Side-chain swaps in a minibinder for a secreted Actinomycetes protein

The target is a secreted protein from Actinomycetes, or possibly one domain of it: MRKLGTLVTSLGLLALGAAFPSTAQAAPQQGYYCDQTWSQTGRDGYVRAWSGFDCTGTLLGAAYDNDLSWGDQGGAFQNRDAYEVKSVMNNGYVGGRDVVAFYEIHNSGASYVCLSPYELYADDITDNHFTSGAPVNHIAFHRWMTAADCAGNSWLT

The starting binder is: MPVRRRPGFSEDAVFAAFLAYVERLAAKGNKARVLRLLRRFLREIDLGDEYDRRIEEEIRRLA

In silico complex, binder last:
């Protein structure tokens, strides 16, 4: 039994040590921080965006109305917000124009992705695609619209 | 809590729009997300007992 004890001790420490420097912990459940934010905001009529995933990092803005340019100075979203956004939340009232469309290209309605008021949020927009097929790695502007207006079949999840 | 209502609000219209969205996700095979949306609807959208019963039946069918 000396052979097994010696091999396990030496190999286990070096291999486990190399495998364990991360001290890995289970990540929070997907959407965990977005759910906390929702519990504090509810349906107050805004669309919100954050610079981090899961509604974390900096709150980039909150818009009650359309914001036709996230990159320009002025409005609820401005400057570099178009490129910093990682997560979004639809805090809109239910009924009517309660869907938020996020657009790929300034001044163009051709490519967008929609967020349902029943979905609530997208904790990671970057694994989603616009109607063009491009990944959602930036948002040029947004509009409120009806579910019927989102006939393009590209919905954030 | 009831959602804030707008002029012309209809429980049937809200429910129909919700089901259309859920059915779109179901057609794409997103079963886990469909169950999440159904349970959230029961928790947050109070349209009344008839609508709740229909949602609960759908949850039981899918779970």
């Amino acid at each position: 039994m000396r052979k097994l004890g010696t091999l396990v001790t030496s190999l286990g420490l070096l291999a486990l040590g190399a495998a364990f420097p991360s001290t890995a912990q289970a990540a929070p459940q997907q959407g965990y921080y977005c759910d906390q934010t929702w519990s504090q905001t509810g349906r107050d009529g805004y669309v919100r965006a954050w610079s981090g995933f899961d509604c974390t990092g900096t709150l980039l803005g909150a818009a009650y109305d359309n914001d036709l340019s996230w990159g320009d100075q002025g409005g609820a979203f401005q400057n570099r917000d178009a490129y910093e956004v990682k997560s979004v939340m639809n805090n809109g009232y239910v009924g009517g124009r309660d869907v938020v469309a996020f657009y790929e290209i300034h001044n163009s309605g051709a490519s967008y992705v929609c967020l349902s008021p029943y979905e609530l949020y997208a904790d990671d927009i970057t694994d989603n695609h616009f109607t063009s097929g491009a990944p959602v790695n930036h948002i040029a502007f947004h509009r409120w619209m009806t579910a019927a207006d989102c006939a393009g079949n590209s919905w954030l999840t | 809590m009831p959602v804030r209502r707008r002029p012309g609000f209809s429980e049937d219209a809200v429910f129909a729009a919700f089901l259309a969205y859920v059915e779109r996700l179901a057609a794409k095979g997103n079963k886990a997300r469909v169950l999440r949306l159904l349970r959230r609807f029961l928790r947050e959208i109070d349209l009344g007992d008839e609508y709740d019963r229909r949602i609960e039946e759908e949850i039981r069918r899918l779970a």

Every structure and binding effect described here is inferred by computation, and none is observed in an experiment.

Candidate 1. We begin with Asp12 to Arg, in the binder's first helix. The starting design has no dependable placement on the target, so we cannot say what Asp12 touches. Summary for this charge reversal: a neutral change in predicted binding. The model cannot place the Arg12 version either, leaving no contacts to interpret, and the starting design remains the current lead.

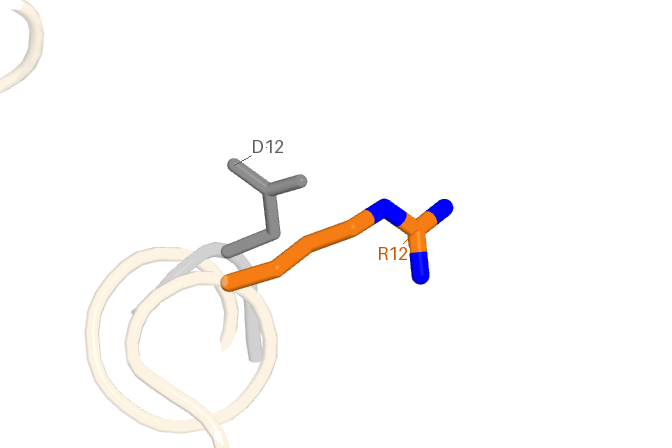
Asp12 to Arg, with no target residue near enough to draw; close-ups show the old side chain in gray, the new one in orange and target residues in blue. These views use one predicted model apiece and draw its polar contacts as dashes; the description keeps to bonds found in a majority of the models.

Candidate 2. Next comes Phe18 to Trp, also in the first helix and also without a known partner. The likely effect is that binding gets neither stronger nor weaker. The larger ring does not settle the binder on the target, so we keep Phe18.

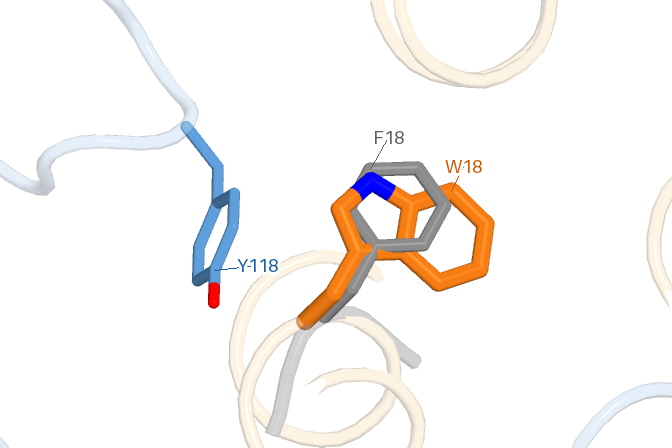
Phe18 to Trp near target Tyr118, with the old binder laid onto the new pose.

Candidate 3. In the second helix we have Leu37 to Val, again with no reliable contacts to start from. Honestly, this mutant looks like a wash in the prediction. Valine is shorter and generally less comfortable in a helix, but the complex stays just as uncertain. Leu37 remains.

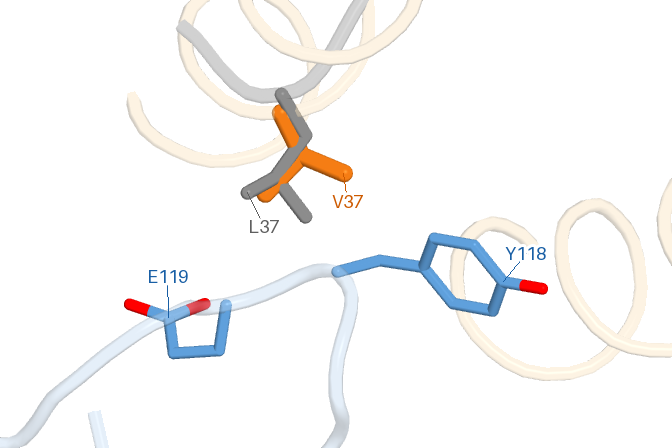
Leu37 to Val, shown with target Tyr118 and Glu119.

Candidate 4. One turn along that helix, Phe41 to Leu replaces a ring whose partners we cannot yet assign. Summary for this swap: a predicted setback. Leucine is still hydrophobic, so the size or flat face of the ring may matter, but neither version docks convincingly enough for contacts to explain the result. We keep Phe41.

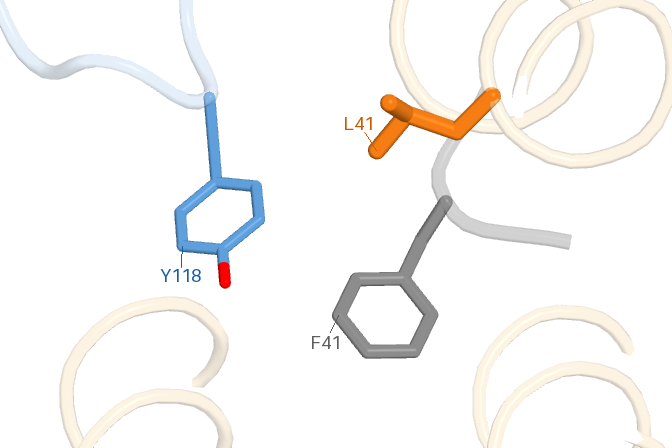
Phe41 to Leu, shown with target Tyr118.

Candidate 5. Back in the first helix, Ala17 to Glu puts a long, acidic side chain in place of a small one with no established contact. The likely effect is that binding gets stronger, and this becomes the current lead. We now have a credible complex, in which Glu17 lies against the target's Tyr118 and Ala147. It also sits near target Asp98, which ought to repel it. Perhaps the extra surface it covers outweighs that cost, although the contacts do not fully explain why the whole binder settles.

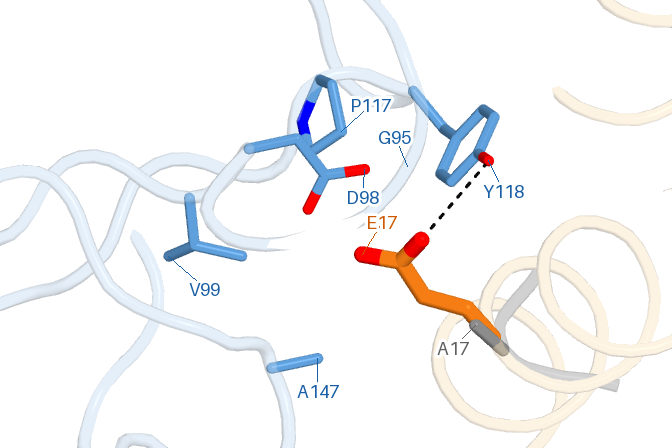
Ala17 to Glu among target Gly95, Asp98, Val99, Pro117, Tyr118 and Ala147.

Candidate 6. Its neighbor is next, with Phe18 to Ala. In the current lead, this ring rests against target Tyr118. Honestly, the mutant looks like a large step backward in predicted binding. The model no longer finds a trustworthy placement. A methyl group probably cannot replace the broad contact between aromatic rings. Tryptophan, tested before the binder had settled, at least kept a ring here. Phe18 stays.

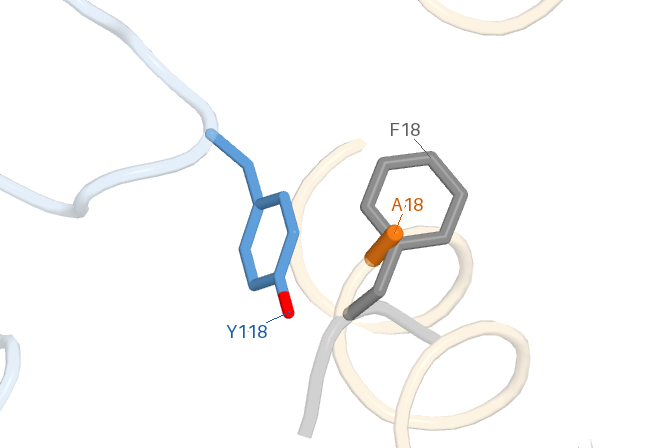
Phe18 to Ala, shown with target Tyr118.

Candidate 7. Arg33 to Lys alters a second-helix residue that forms a salt bridge with target Glu119. Summary for this swap: a predicted improvement, which we carry forward. Lys33 makes the same salt bridge, so the contacts do not account for the gain. Its compact charged tip might fit the site more easily than arginine's broad one, but that is a guess.

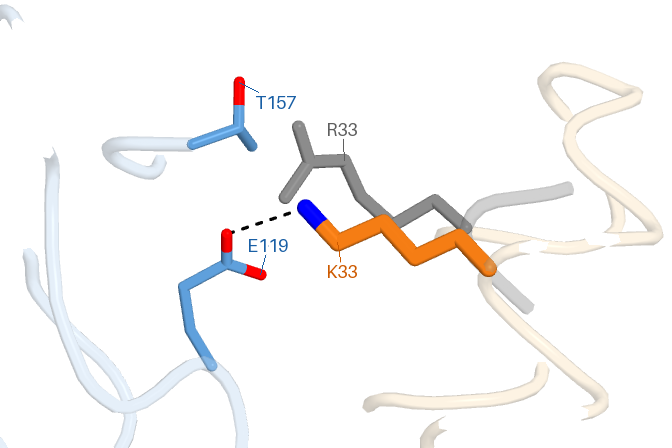
Arg33 to Lys, shown with target Glu119 and Thr157.

Candidate 8. Now we move to the loop at the binder's N-terminus, for Arg6 to Tyr. The arginine leans on target Tyr93 and hydrogen bonds to the backbone of target Gly95. The likely effect is that binding gets stronger, so Tyr6 joins the current lead. Its ring lies over Gly95, and its hydrogen bond goes to the backbone of target Gly96. Glycines leave the backbone exposed, which plausibly suits a flat ring with a polar tip.

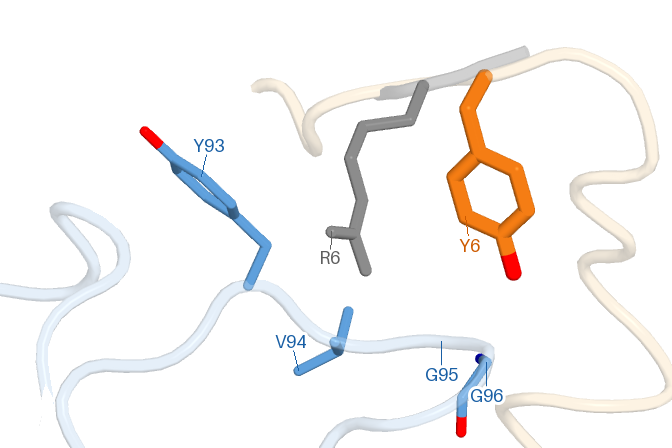
Arg6 to Tyr beside target Tyr93, Val94, Gly95 and Gly96.

Candidate 9. In the same loop, Arg4 to Tyr replaces another arginine that rests on target Tyr93. Honestly, this mutant looks like a major step backward in the model. Tyr4 still touches Tyr93 and adds a backbone-to-backbone hydrogen bond with target Val94. Meanwhile, binder Tyr6 loses its hydrogen bond to target Gly96 and simply lies against it. That rearrangement may be costly in this setting, but it hardly explains so large a drop. Arg4 stays.

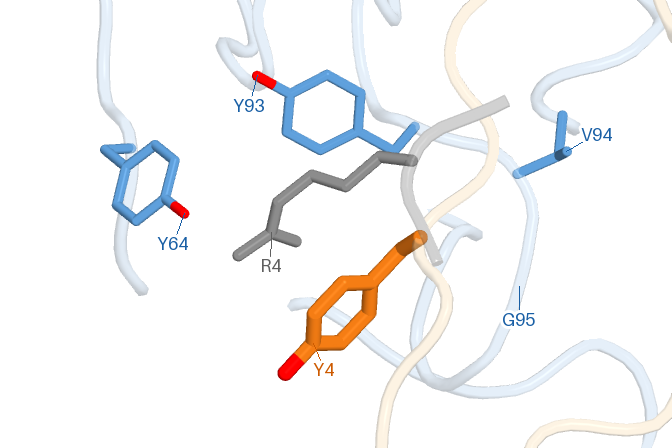
Arg4 to Tyr, shown with target Tyr64, Tyr93, Val94 and Gly95.

Candidate 10. Arg4 to Asn offers a short, polar replacement for that same contact with target Tyr93. Summary for this swap: a predicted setback, though a smaller one than with tyrosine. Asn4 only grazes the target's Tyr93, Gly95 and Arg97, and binder Tyr6 again trades its hydrogen bond to target Gly96 for simple contact. Both replacements disturb Tyr6, suggesting that Arg4 helps position the loop in this version of the binder. The current lead is unchanged.

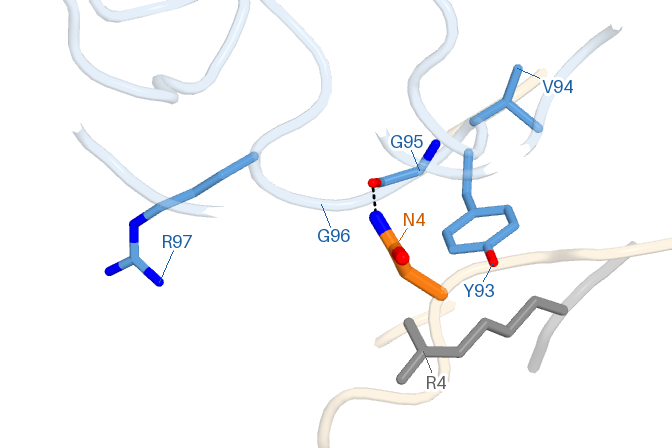
Arg4 to Asn near target Tyr93 through Arg97, with the old binder laid onto the new pose.

Candidate 11. Here four swaps come together: Arg4 to Tyr, Tyr21 to His, Asn30 to Lys and Leu37 to Ala. Arg4 rests on target Tyr93. Tyr21, in the first helix, touches the target's Ser116, Glu119 and Trp155 and hydrogen bonds to Glu119. Asn30, in a loop, has no lasting partner, and Leu37 just brushes target Tyr118. The likely effect is that binding gets stronger, and all four enter the current lead. The binder shifts on the target. His21 fits against target Tyr118 and Glu119 and hydrogen bonds to the Tyr118 backbone, while Lys30 and Ala37 make no persistent contact. Binder Tyr4 and Pro2 both form backbone hydrogen bonds with target Val94, and binder Tyr6 again touches target Gly96 without its hydrogen bond. Notice that Tyr4 alone was strongly disfavored. The shifted arrangement may accommodate it better, but we cannot credit any single swap.

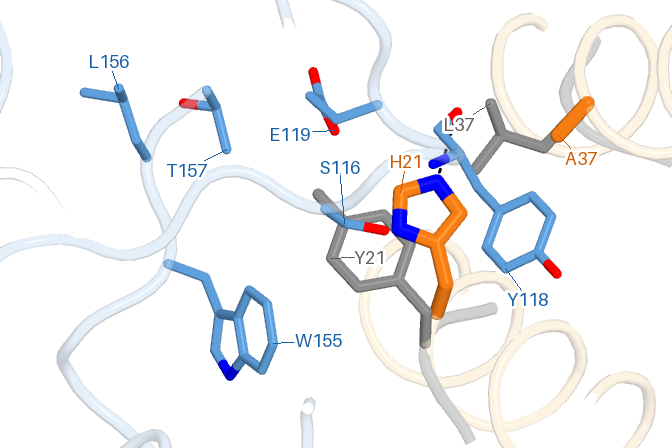
Tyr21 to His and Leu37 to Ala, with target Ser116, Tyr118, Glu119 and Trp155 through Thr157.

Candidate 12. Pro2 to Thr changes a loop residue that touches target Arg43 and shares a backbone hydrogen bond with target Val94. Honestly, this mutant looks like a wash for predicted binding. Thr2 gives up the Arg43 contact but keeps the hydrogen bond, so the proline ring seems dispensable. With nothing gained, we keep Pro2.

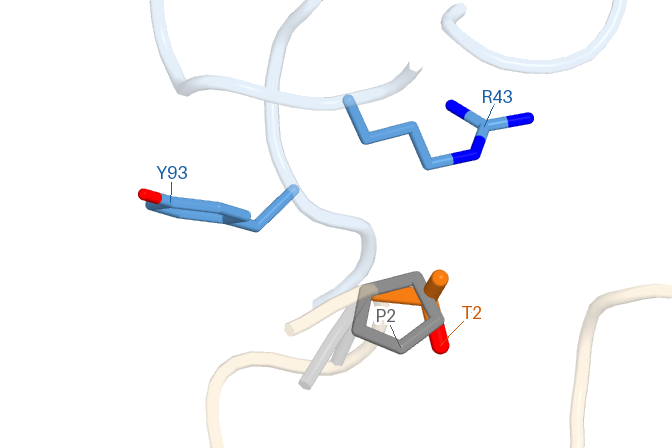
Pro2 to Thr, shown with target Arg43 and Tyr93.

Candidate 13. Further along the loop, Phe9 to Val shrinks a side chain that has no consistent contact with the target. Summary for this swap: a neutral change in the prediction. Val9 now meets target Gly95, but binder Pro2 loses its hydrogen bond to target Val94, and binder Val3 loses touch with that residue too. The gain and the losses may roughly cancel. Phe9 stays.

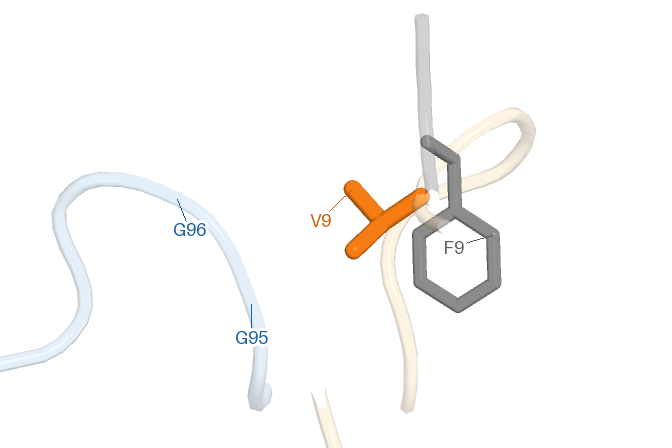
Phe9 to Val, shown with target Gly95 and Gly96.

Candidate 14. This set combines Val14 to Leu, Glu17 to Met, His21 to Asn and Glu44 to Arg. In the first helix, Val14 touches target Val94, Glu17 lies against target Tyr118 and Ala147 near Asp98, and His21 engages target Tyr118 and Glu119. In the second, Glu44 hydrogen bonds to target Trp38 and forms a salt bridge with target Arg43. The likely effect is that binding gets much weaker. No reliable placement survives, so we have no new contacts to read. Arg44 could be repelled by Arg43, Leu14 could crowd Val94, and Asn21 lacks histidine's ring, but we cannot separate these possibilities from the effect of Met17. None of the four is kept.

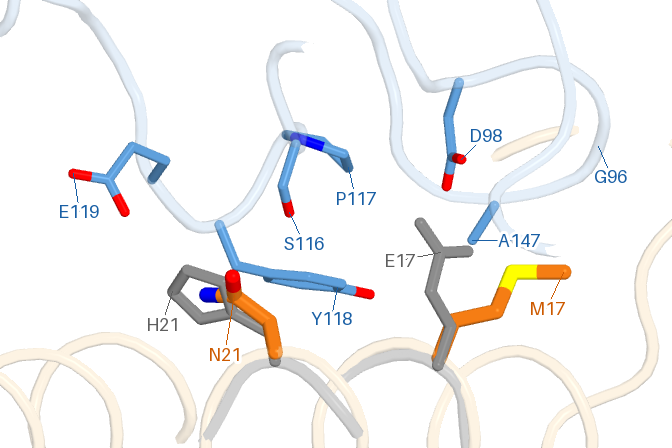
His21 to Asn and Glu17 to Met near target Asp98, Tyr118, Glu119 and Ala147, with the variant laid onto the earlier design's pose.

Candidate 15. Now take Tyr4 to Arg, Glu17 to Asp, His21 to Tyr and Glu44 to Gln. Tyr4 has its backbone bond to target Val94, Glu17 and His21 both meet target Tyr118, and Glu44 holds target Trp38 and Arg43. Honestly, this mutant looks like a wash in the model, and the current lead stands. The binder shifts again. Arg4 touches and hydrogen bonds to target Tyr93. Tyr21 contacts the target's Ser116, Tyr118 and Glu119, with hydrogen bonds to Glu119 and the Tyr118 backbone. Binder Tyr6 regains its hydrogen bond to target Gly96 in place of simple contact. On the other side, Asp17 loses glutamate's packing while staying near target Asp98, Gln44 only skims the old partners, and the backbone bonds from binder positions 2 and 4 to target Val94 disappear. These changes plausibly offset one another.

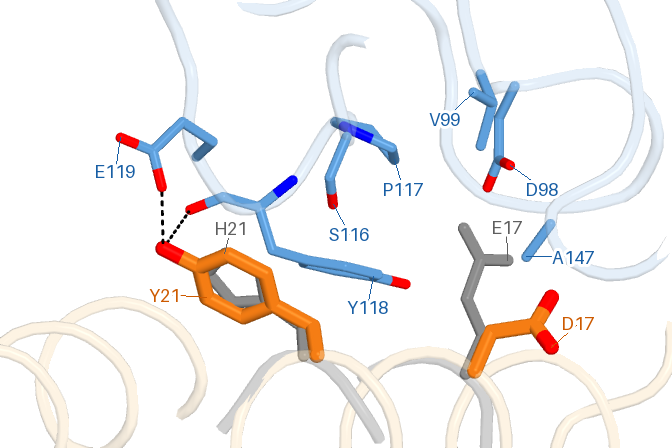
His21 to Tyr and Glu17 to Asp, with target Asp98, Val99, Ser116 through Glu119 and Ala147.

Candidate 16. Glu57 to Ala removes a charge from the binder's third helix, at a position with no regular target partner. Summary for this swap: a neutral change in predicted binding. Ala57 makes no lasting contact either, as we might expect away from the interface. We keep Glu57.

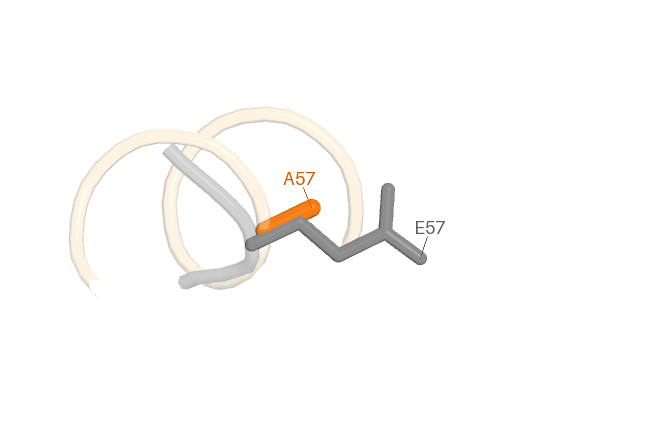
Glu57 to Ala, with no target residue near enough to draw.

The best design overall is candidate 11, which has a confidently modelled interface and is predicted to bind far better than the start. It carries Tyr4, Tyr6, Glu17, His21, Lys30, Lys33 and Ala37, and its sequence is: MPVYRYPGFSEDAVFAEFLAHVERLAAKGKKAKVLRALRRFLREIDLGDEYDRRIEEEIRRLA

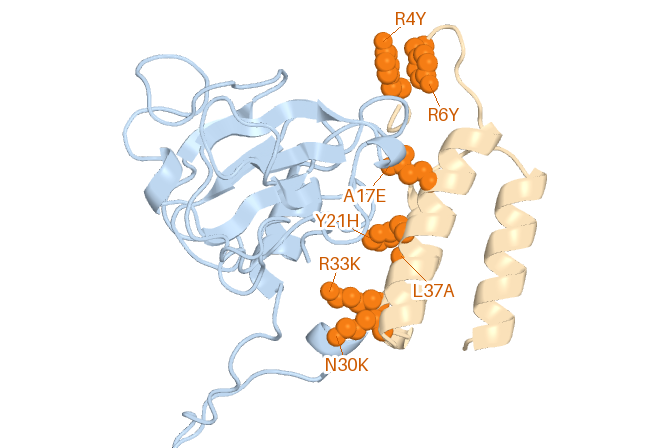
The whole final complex, with the target in pale blue, the binder in pale orange and the side chains that differ from the start as orange spheres.

So what does this target want? The predictions favor a binder that surrounds target Tyr118, using an aromatic ring at position 18, glutamate at 17 and phenylalanine at 41. Position 21 suits a ring that can hydrogen bond, with histidine and tyrosine each serving alongside different companion swaps. Position 33 offers a positive charge to target Glu119, and lysine is preferred over arginine.

Along the target's Tyr93 to Gly96 loop, the predictions favor tyrosine at binder position 6. In the best design, target Val94 takes backbone hydrogen bonds from binder positions 2 and 4 and hydrophobic contact from binder Val3, Val14 and Ile45. Binder Glu44 pairs with target Trp38 and Arg43, though it was never swapped alone. Binder Arg24 meets target Trp155, binder Arg36 pairs with target Asp35, and binder Arg40 rests on target Leu120, all untested by swaps.

The predictions argue against stripping the ring from position 18 or 41, against the combination of Leu14, Met17, Asn21 and Arg44, and against replacing Arg4 with tyrosine or asparagine on its own. The side chains at positions 2, 9 and 57 appear more forgiving, while the choice at position 4 seems to depend on how the rest of the binder sits.